# Substitutions in a nanobody against a zinc ribbon protein

The target is a bacterial zinc ribbon domain-containing protein.

Target sequence: MGMSYEAICNDCGAKFTANEGGGFVFHLLHCDRCGAERAISFKEIGEPHLRYIKGLGVPYSGMTAEHDRHIQETYPGDPMDRDEYEAAVEQLCGQCECGGAYRFNAPPRCPECRSANLRKDPAARRICYD

Starting nanobody, numbered sequentially along the chain: QVQLVESGGGLVQAGGSLRLSCAASGSVSTIEIYGWYRQAPGKERELVAAIFYDSDNTYYADSVKGRFTISRDNAKNTVYLQMNSLKPEDTAVYYCAAMISTNYRWYWGQGTQVTVSS

Predicted complex (target, then binder):
């Protein structure tokens, strides 16, 4: 599950909406240089996702539990651990237009100055998403 | 690109029932998941129920399991929430929602008020 919130850049004062975390059927990555968002669906990932689910041992989410259990019981391929899986997904995301790379561990960045030094706007609500 | 319009909200006594409807229009072919969110005063918006466009897989929040049922009619681009055994704690603005395959963002309608009196 993911979160959307209003961020304030501590370096330049810009306000913007930041998103962190994926949902029921996708991961959300950020470019490690400019912070651009890349949503990548489990369908787009393909077989690496099946291998990851097989190795997980529990459902990925409540919404996908029946599907995930079926994979875990019937998929014949070898499981993939989290580090190997995340590397495969990052490779599939390709290069950002700015020349950076999309990473699971990259933070959101200010669209004005690319700073990762952000705070949540205390006057604004956050929105959880799935 | 997708417009969502809720209807069916209103005032109901505790223990009663309501059925919410939501009509989707626009780029409806991009919808992967329909959902119903709710937001009570002073609380965060929460997912109440969700259903896949292409399967009967559903999700329910623990607080509504066994009382609420989500369903859809893809021929009419409509999603429903049947709410039974309503409690005062269910009082909230209910939002129809759709997750879009092009960017995997949730889009919400304007919301419909549900008020459950004790």
């Amino acid at each position: 599950m993911g979160m959307s919130y209003e961020a304030i850049c501590n370096d330049c004062g810009a306000k913007f909406t930041a998103n962190e975390g994926g949902g029921f059927v996708f991961h959300l990555l950020h470019c490690d240089r400019c912070g651009a968002e890349r949503a990548i669906s489990f369908k787009e990932i393909g077989e690496p996702h099946l291998r990851y689910i097989k190795g997980l041992g529990v459902p990925y989410s409540g919404m996908t539990a029946e599907h995930d259990r079926h994979i875990q019981e019937t998929y014949p391929g070898d499981p993939m651990d989290r580090d190997e899986y995340e590397a495969a997904v990052e490779q599939l995301c390709g290069q950002c237009e700015c020349g950076g790379a999309y990473r699971f561990n990259a933070p959101p960045r200010c669209p004005e100055c690319r700073s990762a030094n952000l705070r949540k706007d205390p006057a604004a609500r956050r929105i959880c998403y799935d | 690109q997708v417009q969502l319009v809720e209807s069916g909200g209103g005032l109901v006594q505790a223990g009663g029932s309501l059925r919410l409807s939501c009509a989707a229009s626009g780029s409806v072919s991009t919808i992967e998941i329909y959902g119903w969110y709710r937001q009570a005063p002073g609380k965060e918006r929460e997912l109440v129920a969700a259903i896949f466009y292409d399967s009967d897989n559903t999700y329910y929040a623990d607080s509504v399991k066994g009382r609420f049922t989500i369903s859809r009619d893809n021929a009419k681009n409509t999603v429903y929430l049947q709410m039974n055994s309503l409690k005062p704690e269910d009082t909230a603005v209910y939002y129809c929602a759709a997750m879009i395959s092009t960017n995997y963002r949730w889009y919400w309608g304007q919301g419909t008020q549900v008020t459950v009196s004790s």

All structures and binding effects here are computed, and however plausible, none has been measured.

1. The first reference is the starting binder. Its CDR3 residue Tyr104 lies against target Val25, Phe26, Ala39 and Ser41, and hydrogen-bonds to Ser41. For predicted binding, is Y104G an upgrade or a downgrade? Result: A large downgrade. The variant cannot be placed reliably on the target. Glycine probably leaves this largely nonpolar patch uncovered and makes the loop more flexible.

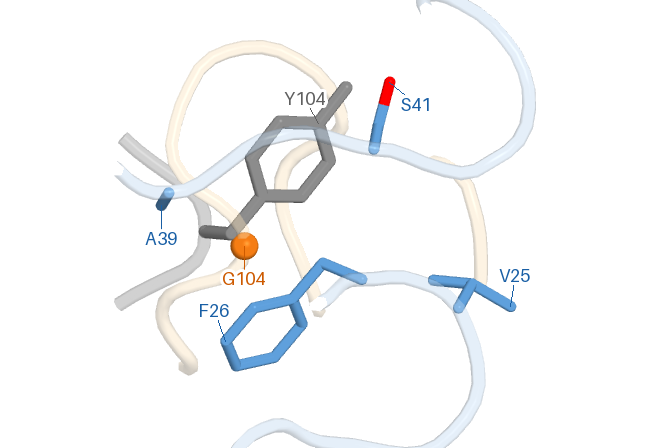
Y104G beside target Val25, Phe26, Ala39 and Ser41, with the old side chain gray, the new one orange and target residues blue. Here and below, any dashes link polar atoms that lie close in one sampled model; the text follows the consensus of the predictions, so the two can differ.

2. In CDR2, Phe52 rests against target Val25 and Met63. Does F52W leave the target bound more firmly than the reference does? Result: No, less firmly, by prediction. No dependable binding mode emerges. Tryptophan keeps the aromatic character, so its larger ring may simply fit poorly here.

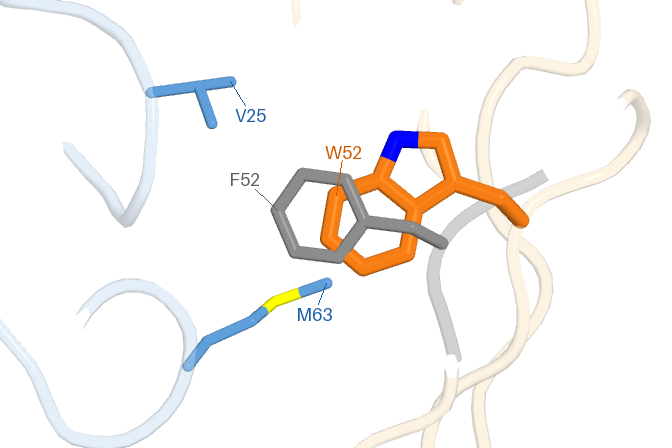
F52W with target Val25 and Met63.

3. Arg105, in CDR3, forms a salt bridge with Glu37 on a target strand. Does R105L reduce the binder's predicted affinity? Result: Yes, it reduces it. The modelled placement becomes uncertain. Leucine cannot pair with a carboxylate, so the loss of the salt bridge is the likely cause.

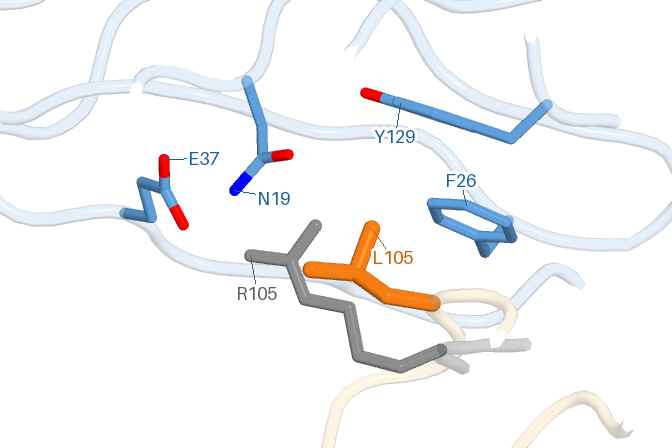
R105L with target Asn19, Phe26, Glu37 and Tyr129.

4. Asp56, in CDR2, makes no consistent contact with the target. If we introduce D56P, should we expect the binder to improve? Result: No, expect no meaningful change. Proline makes no lasting contact either, and elsewhere binder Glu44 stops packing against target Arg126. The loop seems to tolerate a stiffer residue here, but the reference stays.

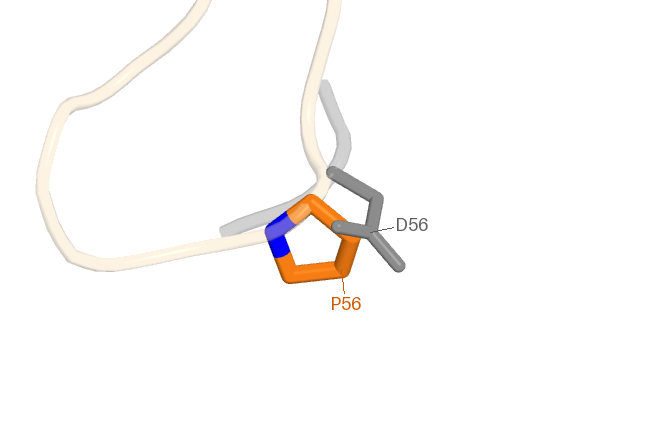
D56P, with no target residue close enough to draw.

5. Glu32, in CDR1, only grazes target Val25. Does E32G hurt binding? Result: Yes, it is predicted to hurt. The complex no longer settles into a trustworthy arrangement. So faint a contact hardly explains this, though glycine may loosen the loop beside binder Ile33, which meets target Phe24.

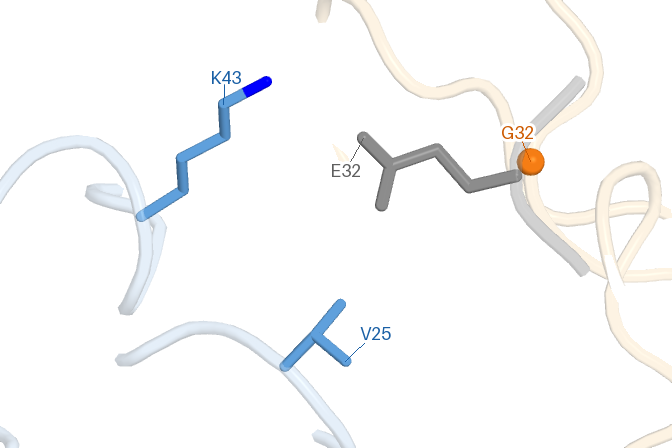
E32G with target Val25 and Lys43.

6. Asn57, in CDR2, brushes target Met63 and Glu66. Suppose N57L is introduced. What happens to predicted binding? Result: Probably little change at all. Leu57 settles against His67 on a target helix. However, binder Glu44 loses its packing and salt bridge with target Arg126, and binder Trp106 leaves target Asp130. The gain and losses may cancel, and the substitution is not kept.

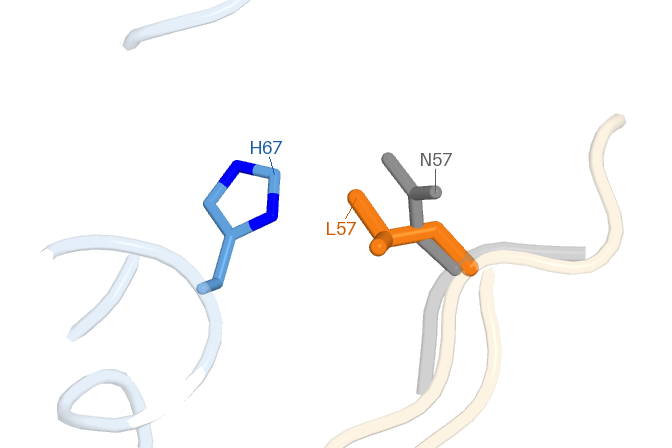
N57L with target His67, the old binder overlaid on the new pose.

7. The reference still pairs Arg105 with target Glu37. For predicted binding, is R105M an upgrade or a downgrade? Result: A downgrade. The binder's position on the target is left in doubt. Methionine is long and flexible like arginine but uncharged, which suggests that reach alone is not enough.

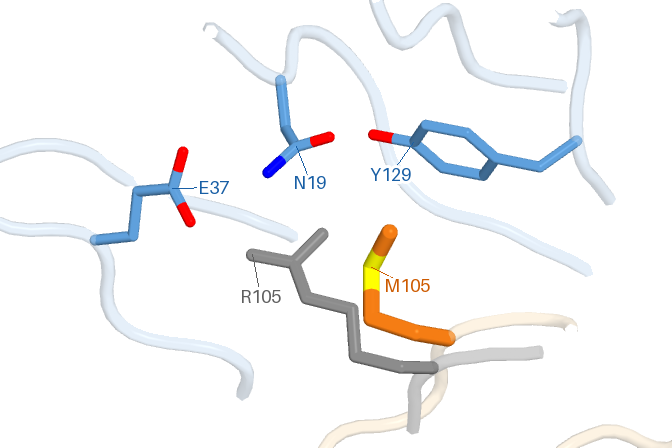
R105M with target Asn19, Glu37 and Tyr129.

8. Thr58, in CDR2, makes only glancing contact with target Met63. Would T58I give a firmer hold than the reference has? Result: No, a weaker one is predicted. No reliable complex emerges, and the contacts do not say why. Isoleucine keeps threonine's branching but trades its hydroxyl for nonpolar bulk, which may disturb the binder's local structure.

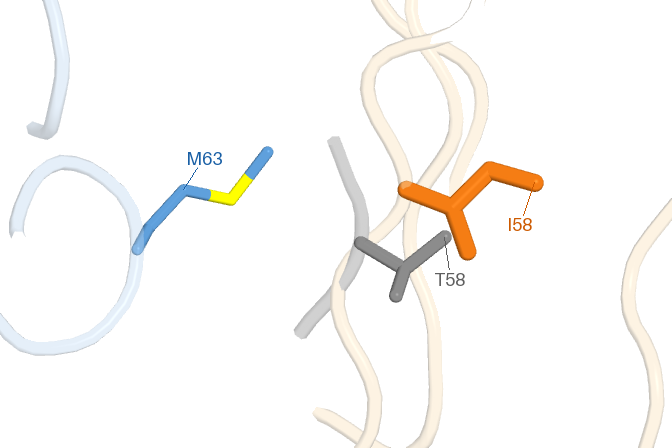
T58I with target Met63.

9. Alanine would cut Arg105, the partner of target Glu37, back to a methyl group. Does R105A reduce predicted affinity? Result: Yes, it reduces it. Again the binder cannot be placed with confidence. Leucine, methionine and alanine differ in size and shape but all lack positive charge, which points to the salt bridge as arginine's main contribution.

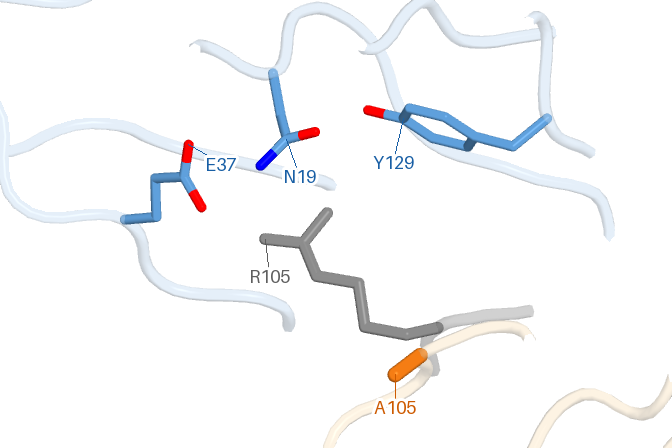
R105A with target Asn19, Glu37 and Tyr129.

10. Tyr59, in CDR2, leans on the target's helical Met63. If we introduce Y59K, should we expect the binder to improve? Result: Yes, improvement is expected, and Y59K becomes the reference. Lys59 still lies against Met63, presumably through its hydrocarbon stem. Binder Leu47 now reaches Met63 too, while binder Ala50 and Phe52 lose it. No new salt bridge appears, so the benefit may come from a slimmer side chain letting the surfaces settle differently.

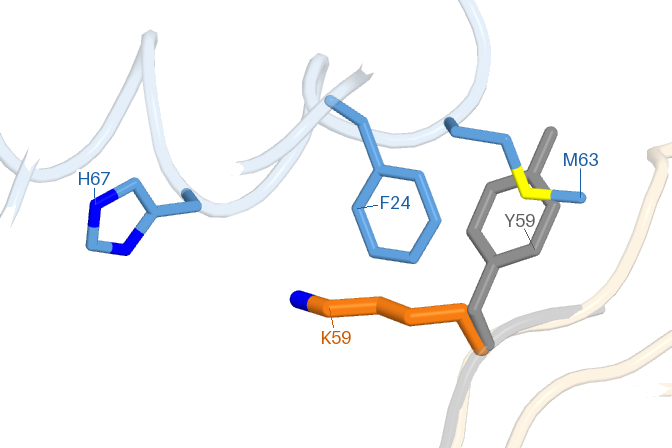
Y59K with target Phe24, Met63 and His67, the old binder overlaid on the new pose.

11. In the new reference, Trp106 of CDR3 sits against the target loop residues Phe24 and Asp130. Does W106N hurt binding? Result: Yes, it is predicted to hurt badly. No credible binding mode remains. Small, polar asparagine probably cannot replace the broad ring surface, which may also support the shape of CDR3.

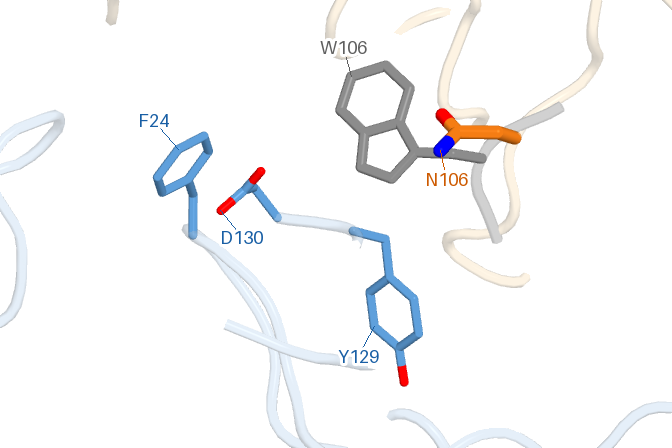
W106N with target Phe24, Tyr129 and Asp130.

12. Tyr104 now contacts target Phe26, Ala39 and Ser41, without its earlier hydrogen bond. Suppose Y104L is introduced. What happens to predicted binding? Result: Probably little change at all. Leucine covers the same residues, although binder Tyr37 loses its hydrogen bond to target Asp130. A sizeable nonpolar side chain apparently can stand in for the ring where glycine cannot. The reference keeps tyrosine.

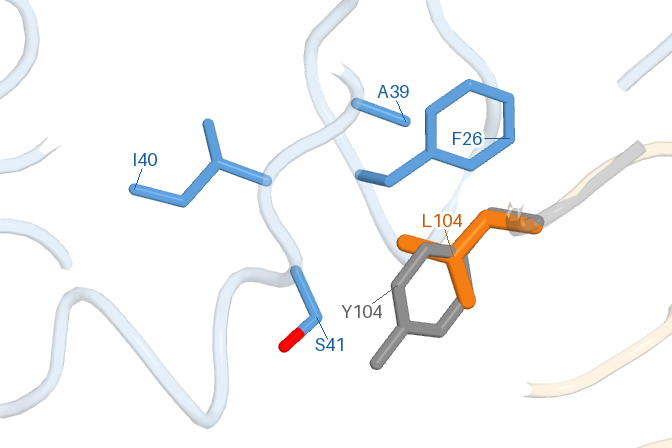
Y104L with target Phe26, Ala39, Ile40 and Ser41.

13. Ile100, in CDR3, has no persistent contact with the target. For predicted binding, is I100L an upgrade or a downgrade? Result: An upgrade, and the reference now carries Y59K/I100L. Leu100 also stays clear of the target, so contacts do not explain the gain. Moving the side-chain branch away from the backbone might help CDR3 adopt its bound shape.

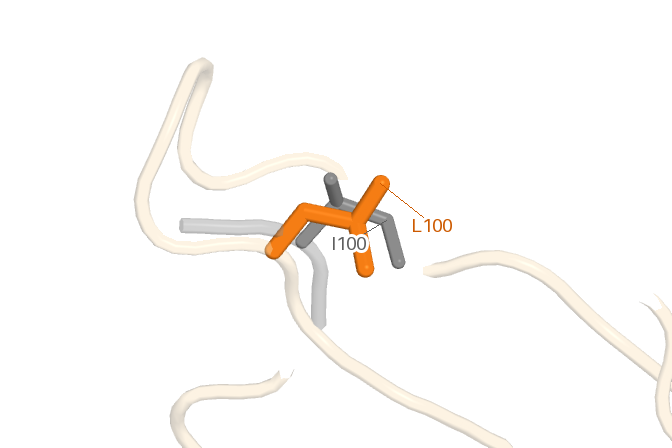
I100L, with no target residue close enough to draw.

14. Next door in CDR3, Met99 lies against target Val25 and Phe26. Does M99L leave the target bound more firmly than the reference does? Result: Yes, more firmly, by prediction, so the reference becomes Y59K/M99L/I100L. Leu99 keeps Phe26 but gives up Val25, and binder Glu44 packs against target Arg126 again. Leucine is less flexible than methionine and may offer the aromatic ring a better-defined nonpolar surface.

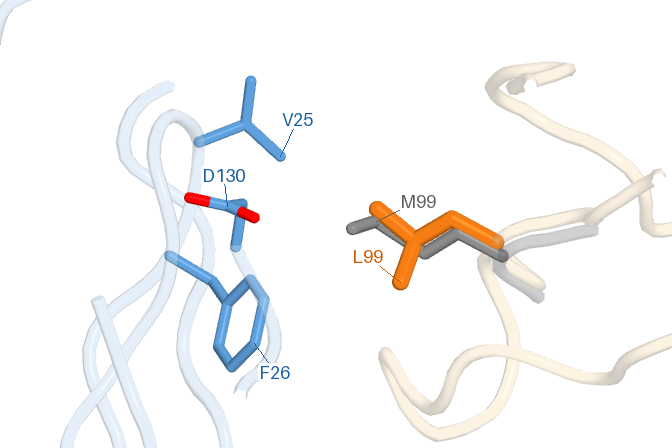
M99L with target Val25, Phe26 and Asp130.

15. Ala50, in CDR2, only just reaches target Phe24. Does A50E reduce predicted affinity? Result: Yes, it reduces it sharply. The variant finds no convincing placement. Glutamate likely forces bulk and negative charge into a tight space near the ring of Phe24 and the target's acidic Asp130.

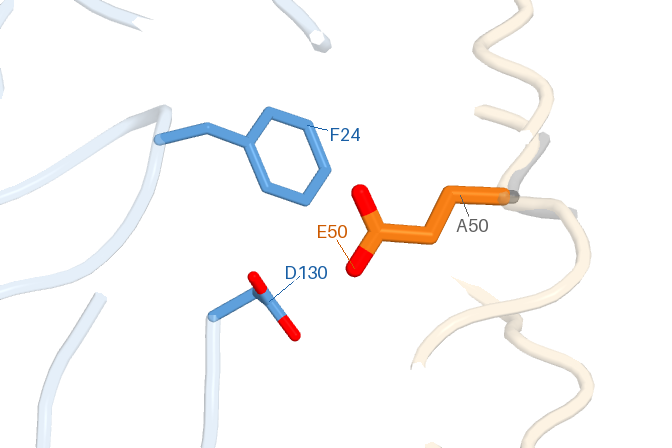
A50E with target Phe24 and Asp130, the variant overlaid on the earlier design's pose.

16. In the current reference, Tyr104 covers target Val25, Phe26, Ala39 and Ser41. If we introduce Y104F, should we expect the binder to improve? Result: No, expect a decline. Phenylalanine meets the same residues, while binder Glu44 loses contact with target Cys128. The missing hydroxyl is not a sufficient explanation: it makes no hydrogen bond to the target in this reference, and leucine did without it in an earlier one. The contacts leave the cause unclear.

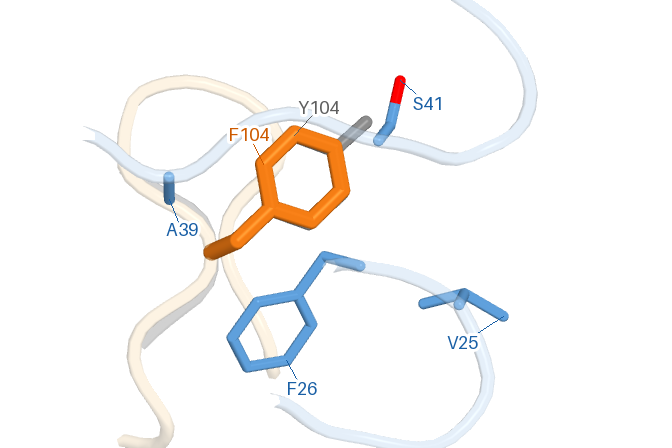
Y104F with target Val25, Phe26, Ala39 and Ser41.

17. Tyr104 remains in place against target Val25, Phe26, Ala39 and Ser41. Does Y104E hurt binding? Result: Yes, it is predicted to hurt severely. Glu104 keeps all but Val25, and the wider interface shifts. Binder Ala50 and Phe52 regain target Met63, binder Leu47 loses Met63 and Asp130, and binder Glu44 loses Cys128. Binder Arg45 also comes close to the like-charged target Arg125. Burying a carboxylate against a largely nonpolar patch is probably costly, and that repulsion may add to the penalty.

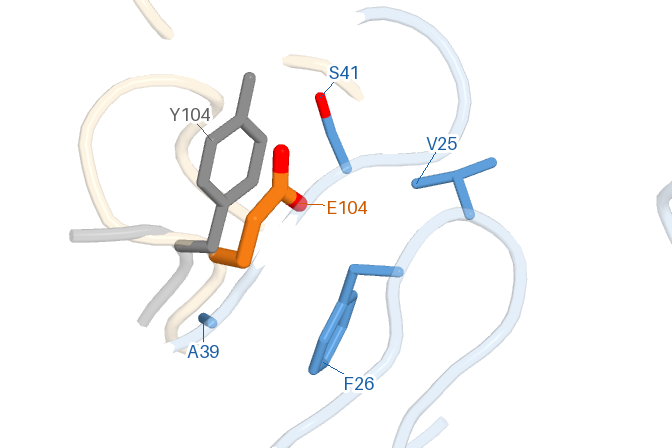
Y104E with target Val25, Phe26, Ala39 and Ser41.

The best design overall is Y59K/M99L/I100L. It is predicted to bind far better than the starting nanobody, although its modelled interface earns only moderate confidence.

Final sequence: QVQLVESGGGLVQAGGSLRLSCAASGSVSTIEIYGWYRQAPGKERELVAAIFYDSDNTKYADSVKGRFTISRDNAKNTVYLQMNSLKPEDTAVYYCAALLSTNYRWYWGQGTQVTVSS

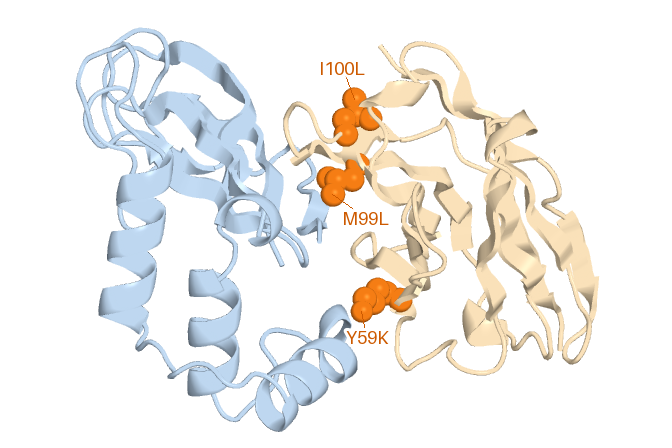
The final complex, with the target pale blue, the binder pale orange and the side chains changed from the start as orange spheres.

The predictions favor a binder that covers target Phe24, Val25 and Phe26 with well-fitted nonpolar side chains, supplied here by binder Ile33, Leu47, Phe52, Leu99 and Tyr104. At binder position 104, which also spans target Ala39 and Ser41, they favor tyrosine, with leucine comparable in an earlier reference. They prefer leucine at 99 and, for reasons the contacts do not show, at 100. Lysine is preferred to tyrosine at 59, against target Met63.

The predictions also favor keeping Arg105 opposite target Glu37 and the broad ring of Trp106 against target Asp130. The binder framework contributes as well, with Glu44 pairing with target Arg126 and Tyr37 hydrogen-bonding to the backbone of Asp130, though neither is substituted in these rounds. Positions 56 and 57 accept proline and leucine, respectively, without predicted gain.

The choices the predictions disfavor most are glycine or glutamate at 104, asparagine at 106 and glutamate at 50. They also advise against nonpolar replacements at 105, phenylalanine at 104, tryptophan at 52, isoleucine at 58 and glycine at 32.